A nanobody against a bacterial Roadblock/LAMTOR2 domain-containing protein

The nanobody covered a surface of helices and loops where the two ends of a bacterial Roadblock/LAMTOR2 domain-containing protein came together. There, an N-terminal methionine and several leucines lay among charged side chains. All structures and effects described here came from computational prediction, and none was measured.

Target sequence: MTFSELVQKLQKDYGLEAALVVTTDGLVVDAATASGTEIDAEAIAANAVSGLLMLEALGQEFASTPRQAIIEFDRHLVLVAPLDQDTALVLVAAGSANLGRLRLAVRRLGTLTSEATPSVSA

Starting nanobody: EVQLQASGGGLVQAGGSLRLSCAASGRTEEIAIVAWFRQAPGKEREFVTAILLELGLTSYTDSVKGRFTISRDNAKNTVYLEMNSLKPEDTAVYYCATAPYFDESRYTREDAYEYWGQGTQVTVSS

Predicted structure:
Amino acid sequence: MTFSELVQKLQKDYGLEAALVVTTDGLVVDAATASGTEIDAEAIAANAVSGLLMLEALGQEFASTPRQAIIEFDRHLVLVAPLDQDTALVLVAAGSANLGRLRLAVRRLGTLTSEATPSVSA
Amino acid sequence: EVQLQASGGGLVQAGGSLRLSCAASGRTEEIAIVAWFRQAPGKEREFVTAILLELGLTSYTDSVKGRFTISRDNAKNTVYLEMNSLKPEDTAVYYCATAPYFDESRYTREDAYEYWGQGTQVTVSS
């Protein structure tokens, strides 16, 4: 089970314009794009990671990390979520996409942030 | 909290088939991935297969590819392991396990899984 399989399945099942796994350095690890879509995956990756870093700084006010960021543009939706320690998921959908369904699917994949404190009783 | 019940083990001749079930109860909406592990006598527990529930993506260890099939029934909160063309080397206690998130680098390791079922014994005679 690989990131390549993950993005291909997400893109297909949700009719996304693009699904990307990106590094925390802003590099594309894997991508699936819809036929006929003109998306610059590298530019989206770099900008999405920059945005996520800004939101992580905001999360310091809550002693927390962001689980998902959703940006609605006029004709597009972009969802950014940490996936594991070194990677994030970036989804690009049409503005008419079912945001609730998409948000829930990403939640159920389980983004990387267990509150990774062991449950230890003194 | 998730509770898991593994069942369907038994004694079967080589070349035979069995179907294992892993029934989940409790907070089943928190389950992202279900895996089967097995432990043969005198060996460490090893990864067999997993399914990512939302997308239906699957993975298999090399020794079971083409013989074992993992599947899900979301309505019953149950995951199945269909085991065909069984070999004596498949003899083990089989465990199902779940985790609330997918970790691409760790999902084949025991320490990625939070909840474990009781094992079910599979014995394959020659």

Numbering is sequential along each chain, without an antibody scheme, and residues belong to the nanobody unless assigned to the target. Of the three binding loops, CDR2 and CDR3 made most of the contacts in the starting design, which served as the first lead.

The first variant, Ile33→Pro with Ser59→Tyr, was predicted to impair binding severely. Ile33 in CDR1 had grazed target Met1, and Ser59 in CDR2 had rested against it. No reliable complex emerged, perhaps because proline distorted the backbone or tyrosine crowded the methionine.

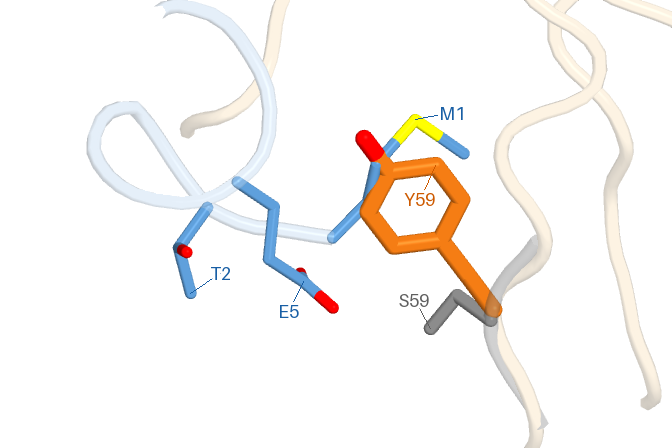
Ser59→Tyr near target Met1, Thr2 and Glu5, with the old side chain gray, the new one orange and target residues blue. The close-ups each come from a single predicted structure, whose polar contacts are dashed; only those that persist from model to model count as bonds in the text.

Leu55→Trp with Tyr101→Ser was expected to give a much weaker binder. Leu55 in CDR2 had nestled among target Leu6, Lys9, Leu10 and Leu109, while Tyr101 in CDR3 lay against target Gly110. The variant could not be placed with confidence. Tryptophan may have overfilled the leucine site, and serine offered little packing surface.

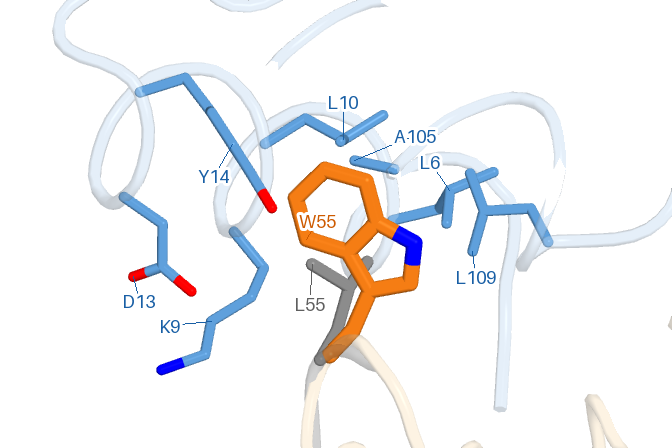
Leu55→Trp among target Leu6, Lys9, Leu10 and Leu109.

With Ala32→Lys and Tyr107→Trp, predicted binding fell sharply. Ala32 in CDR1 had brushed target Arg108, Leu109 and Gly110, and Tyr107 in CDR3 had hydrogen-bonded to the backbone of target Met1. Repulsion between lysine and arginine, or loss of that bond, could explain the uncertain docking that followed.

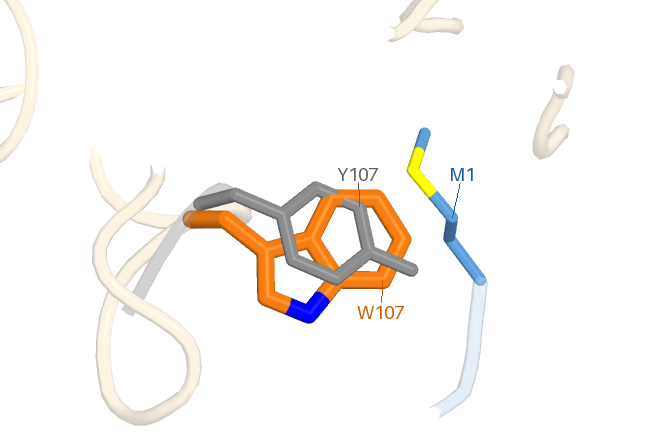
Tyr107→Trp beside target Met1.

Tyr101→Pro and Phe102→Asn were together predicted to impair binding greatly. These CDR3 rings had covered target Gly110 and Met1, respectively. Their replacements, which gave no dependable pose, removed aromatic surface and may have reshaped the loop.

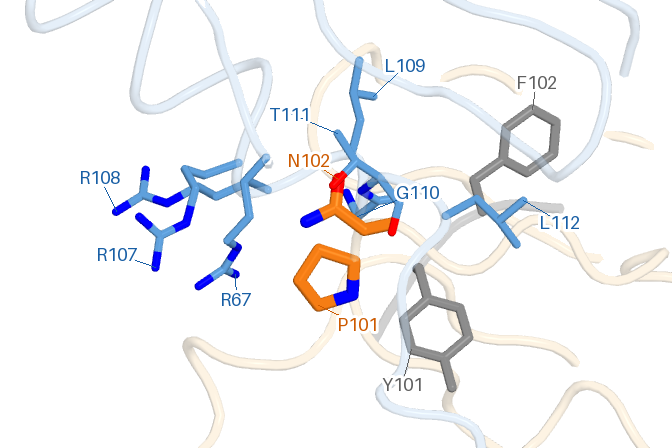
Tyr101→Pro and Phe102→Asn near target Arg108, Leu109 and Gly110.

A variant carrying Tyr101→Gln and Glu104→Asp was expected to bind far more weakly. It gave up the ring against target Gly110 and shortened the CDR3 side chain that met target Thr2 and Phe3. Its position was unresolved, but with charge conserved, lost packing seemed a plausible cause.

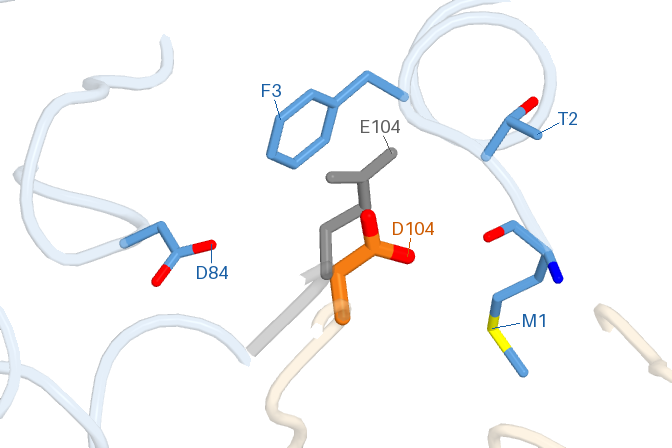
Glu104→Asp near target Met1, Thr2, Phe3 and Asp84.

Combining Leu52→Val, Phe102→Asn and Glu104→Tyr brought a large predicted loss of binding. Leu52 in CDR2 had bridged target Met1 and Leu109, and the other two had also touched the target's first residues. No convincing fit remained, possibly because so much of the surface around that terminus changed at once.

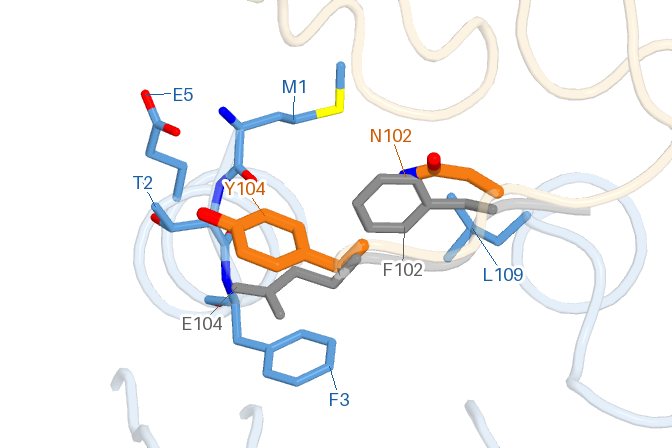
Glu104→Tyr and Phe102→Asn near target Met1, Thr2 and Phe3.

Tyr101→Val, Glu104→Val and Tyr107→Ile were expected to yield a far weaker binder. The original residues had contacted target Gly110 and the target's N-terminus, and no trustworthy arrangement replaced theirs. These branched side chains cannot form hydrogen bonds and may also have constrained CDR3 unfavorably.

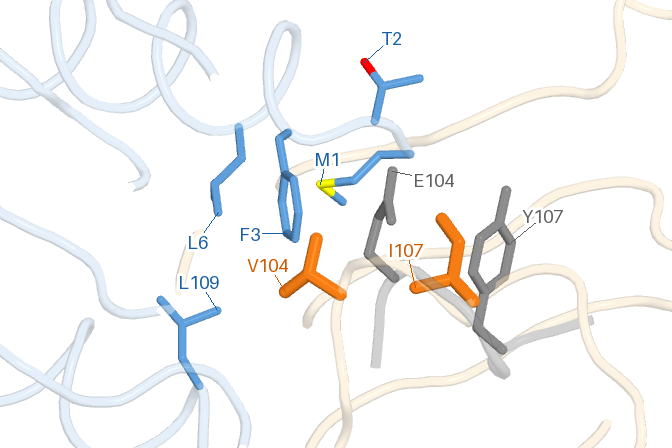
Glu104→Val and Tyr107→Ile near target Met1, Phe3 and Leu6.

The pairing of Tyr101→Trp with Phe102→Met was predicted to impair binding heavily. Packing against target Gly110 and Met1 gave way to an ill-defined complex. Since both replacements were large and hydrophobic, shape may have mattered more than oiliness alone.

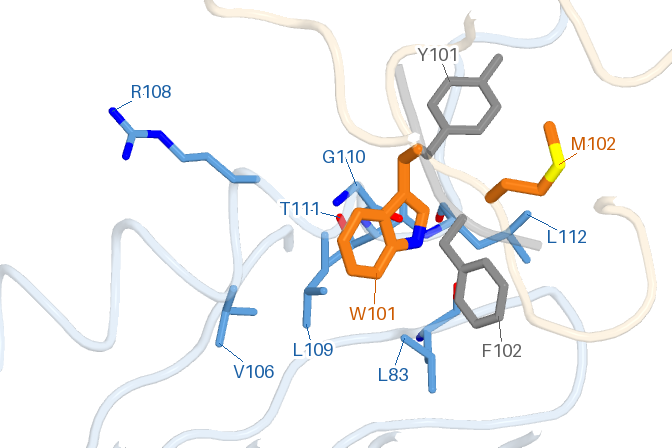
Tyr101→Trp and Phe102→Met near target Arg108, Leu109 and Gly110.

Ser105→Tyr with Tyr107→His was predicted to improve binding, and this variant became the current lead. Position 105 in CDR3 made no lasting contact before or after. His107 stayed against target Met1 without the tyrosine's hydrogen bond. Elsewhere, Ala32 gained packing with target Leu109 and Phe102 with target Leu6, while Leu57 and Ser59 lost theirs with target Met1. The benefit may have come from this resettling, but neither substitution could be credited alone.

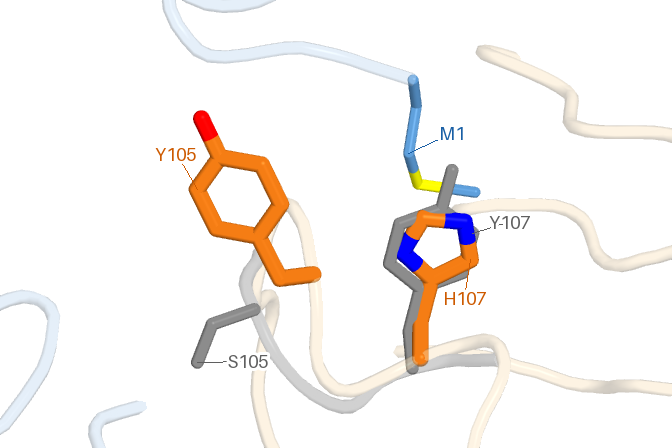
Tyr107→His and Ser105→Tyr with target Met1.

Ala32→Tyr and Tyr101→Arg were expected to make that lead a much weaker binder. Ala32 had sat against target Leu109, and Tyr101 along target Gly110, Thr111 and Leu112. The variant found no clear seat, perhaps because tyrosine needed more room or arginine met the target's nearby positive charges.

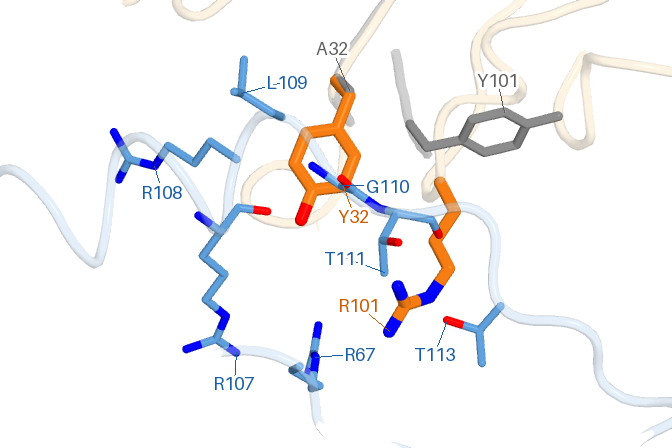
Tyr101→Arg and Ala32→Tyr near target Arg67, Arg108 and Leu109.

Glu104→Ile, Tyr105→Arg and His107→Asp were expected to produce a stronger binder, and all three were carried forward. Glu104 had touched target Thr2 and Phe3 and hydrogen-bonded to the latter's backbone, whereas Ile104 fitted against the nonpolar target Met1, Phe3 and Leu6. Unlike the tyrosine before it, Arg105 engaged the target, lying against its Phe3 and forming a salt bridge with its Asp84. Asp107 kept contact with target Met1 and restored a hydrogen bond to its backbone.

The nanobody also shifted. In CDR1, Glu29 gained a backbone hydrogen bond to target Arg108, and Glu30 and Ala32 packed against that arginine. Ala32 left target Leu109, while Glu54 lost its hydrogen bond to target Tyr14 and its packing with target Arg108. Better matching of nonpolar surface and charge probably outweighed these losses, although the individual contributions were not separated.

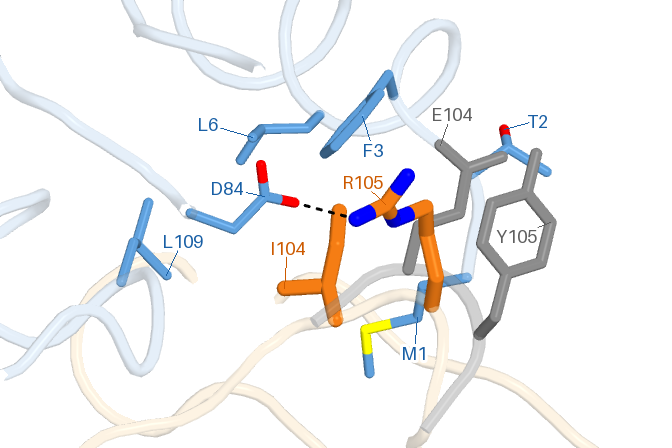
Glu104→Ile and Tyr105→Arg near target Met1, Phe3, Leu6 and Asp84.

In CDR2, Leu52→Phe, Leu57→Val and Thr58→Asp were predicted to impair binding severely. Leu52 had contacted target Met1 and Leu109, Leu57 had stretched across target Met1, Glu5, Leu6 and Lys9, and Thr58 had only skimmed the methionine. The resulting geometry was uncertain, but phenylalanine may have been too bulky and valine too short.

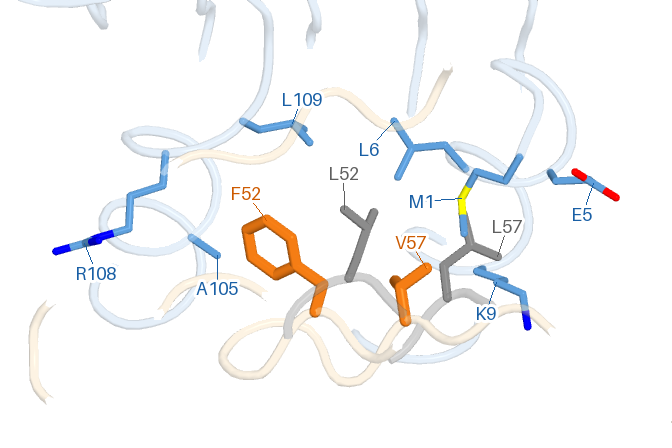
Leu57→Val and Leu52→Phe near target Met1, Leu6, Lys9 and Leu109.

After Phe102→Val and Ile104→Glu, expected binding was far weaker. In the current lead, Phe102 formed backbone-to-backbone hydrogen bonds with target Arg108 and Gly110, which valine may have disturbed indirectly. Glutamate had served at position 104 in earlier leads, but probably suited the isoleucine's nonpolar site poorly. No credible complex was available to test either idea.

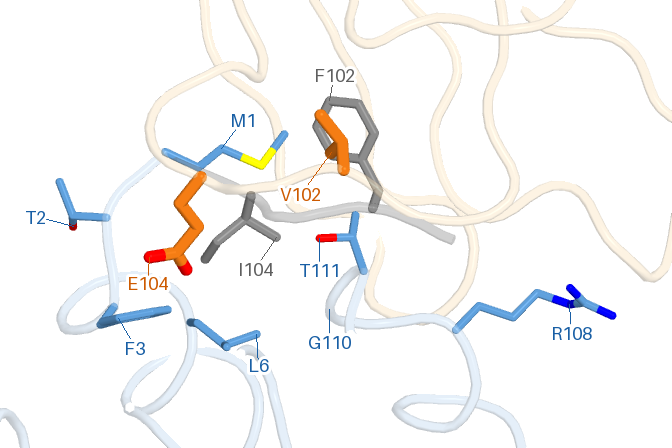
Ile104→Glu and Phe102→Val near target Phe3, Leu6, Arg108 and Gly110.

Leu55→Phe, Thr58→Ser and Ile104→Ala caused a steep drop in predicted binding. Leu55 had rested on target Lys9 and Leu10, and Thr58 was peripheral. The pose became unreliable, perhaps because alanine left a gap beside target Met1, Phe3 and Leu6, or because a ring fitted position 55 badly.

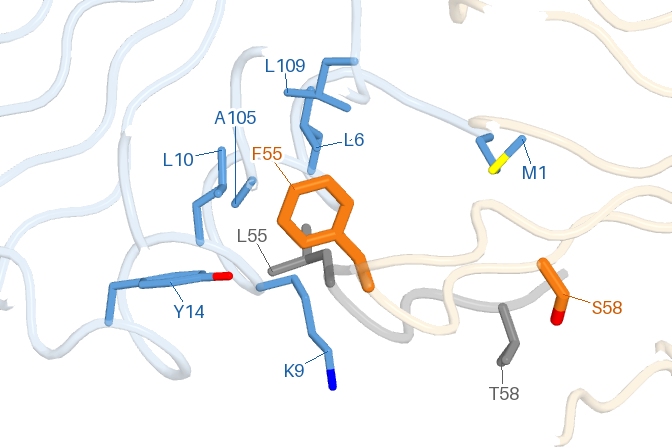
Leu55→Phe and Thr58→Ser near target Met1, Lys9 and Leu10.

Glu54→Phe, Tyr101→Asn and Phe102→Ser were predicted to impair binding greatly. Phe54 extended the glutamate's contact with target Ala105 to target Arg108, Leu109 and Leu112. However, Tyr101's hydrogen bond to target Arg67 and Phe102's backbone bonds disappeared, leaving only glancing contacts at those positions. CDR1 also released target Arg108, although Ala32 reached target Leu112. The added packing apparently could not compensate.

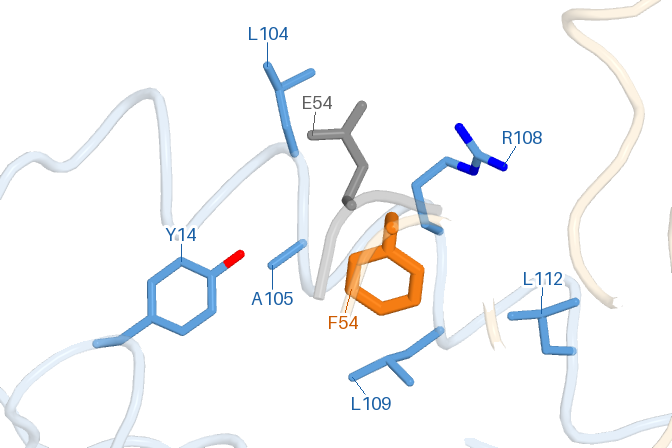
Glu54→Phe near target Ala105, Arg108, Leu109 and Leu112.

With Glu30→Arg and Leu57→Asp, the nanobody was expected to be a much weaker binder. Glu30 had lain against target Arg108, and Leu57 against a patch including target Glu5 and Leu6. Both substitutions risked bringing like charges together, which may explain why no definite placement emerged.

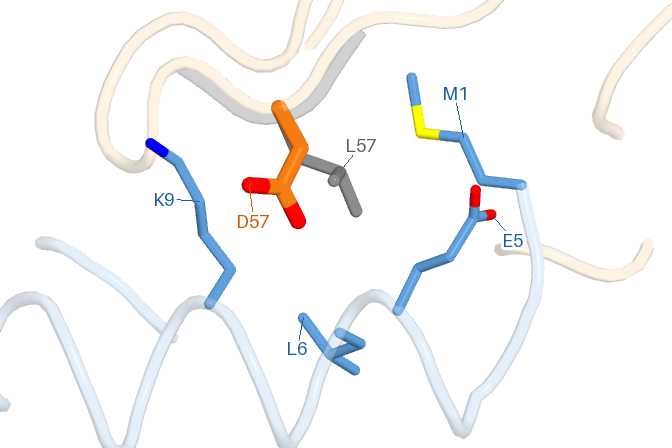
Leu57→Asp near target Met1, Glu5, Leu6 and Lys9.

Ser59→Phe, Phe102→Leu and Asp107→Tyr were predicted to weaken binding sharply. Ser59 and Asp107 had both contacted target Met1, while Phe102 paired with the target backbone. The new arrangement was indeterminate. Tyrosine had fitted position 107 in the starting design, but may have lacked room in the shifted pose, especially with another ring at position 59.

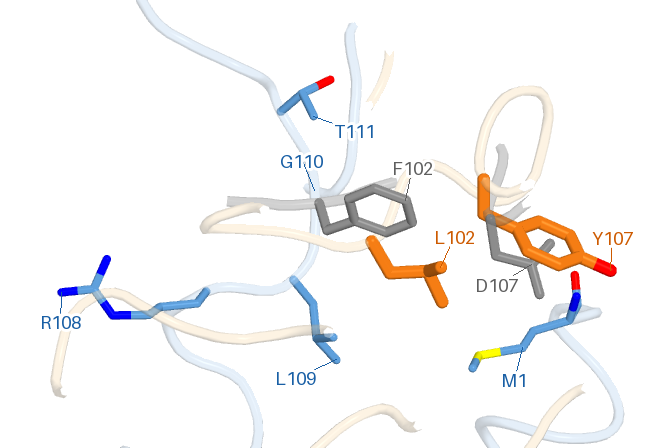
Phe102→Leu and Asp107→Tyr near target Met1, Arg108 and Gly110.

Leu53→Val in CDR2 and Arg109→Glu in CDR3 were predicted to improve binding, and both were retained. Neither position held a persistent contact with the target before or after, so the contacts did not explain the gain.

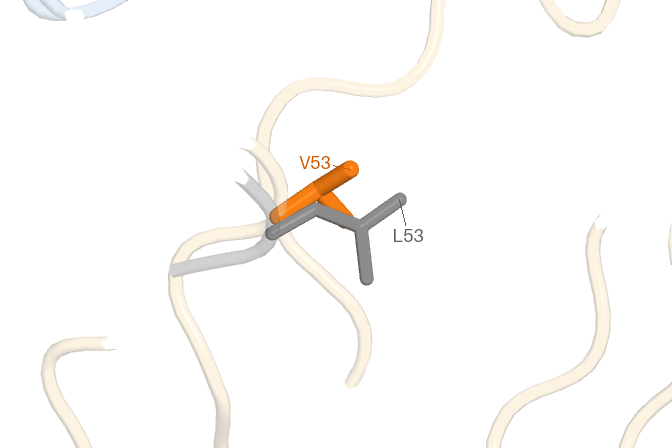
Leu53→Val, with no target residue close enough to be drawn.

That variant was the best overall and was expected to be a far stronger binder than the starting design. Its net substitutions were Leu53→Val, Glu104→Ile, Ser105→Arg, Tyr107→Asp and Arg109→Glu.

Final nanobody: EVQLQASGGGLVQAGGSLRLSCAASGRTEEIAIVAWFRQAPGKEREFVTAILVELGLTSYTDSVKGRFTISRDNAKNTVYLEMNSLKPEDTAVYYCATAPYFDIRRDTEEDAYEYWGQGTQVTVSS

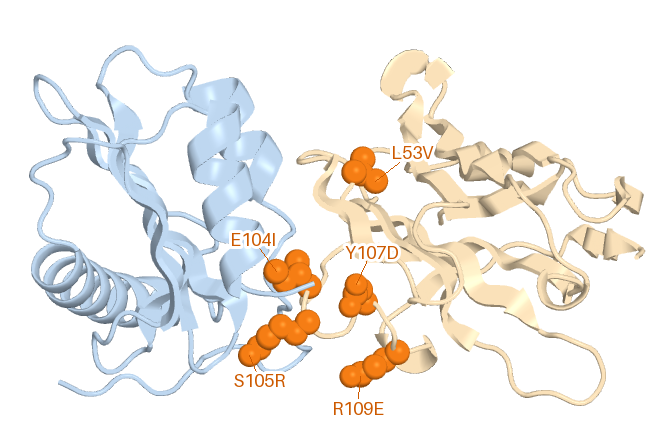
The final complex, with the target pale blue, the nanobody pale orange and side chains differing from the start as orange spheres.

Against this target, the predictions favored aliphatic side chains over the nonpolar patch formed by its Met1, Phe3, Leu6, Leu10 and Leu109, supplied by leucines at nanobody positions 52, 55 and 57 and isoleucine at 104. Around the patch they favored polar partners: Arg105 for target Asp84, Asp107 for the backbone of target Met1, and Tyr101 for target Arg67. CDR1 and the backbone of Pro100 and Phe102 held the target loop at its Arg108.

The predictions disfavored variants that replaced Tyr101 or Phe102, resized the contacting leucines, added bulk at positions 32 or 59, or introduced charges near like charges on the target. Because every variant combined substitutions, these preferences were better supported as a set than at any single position.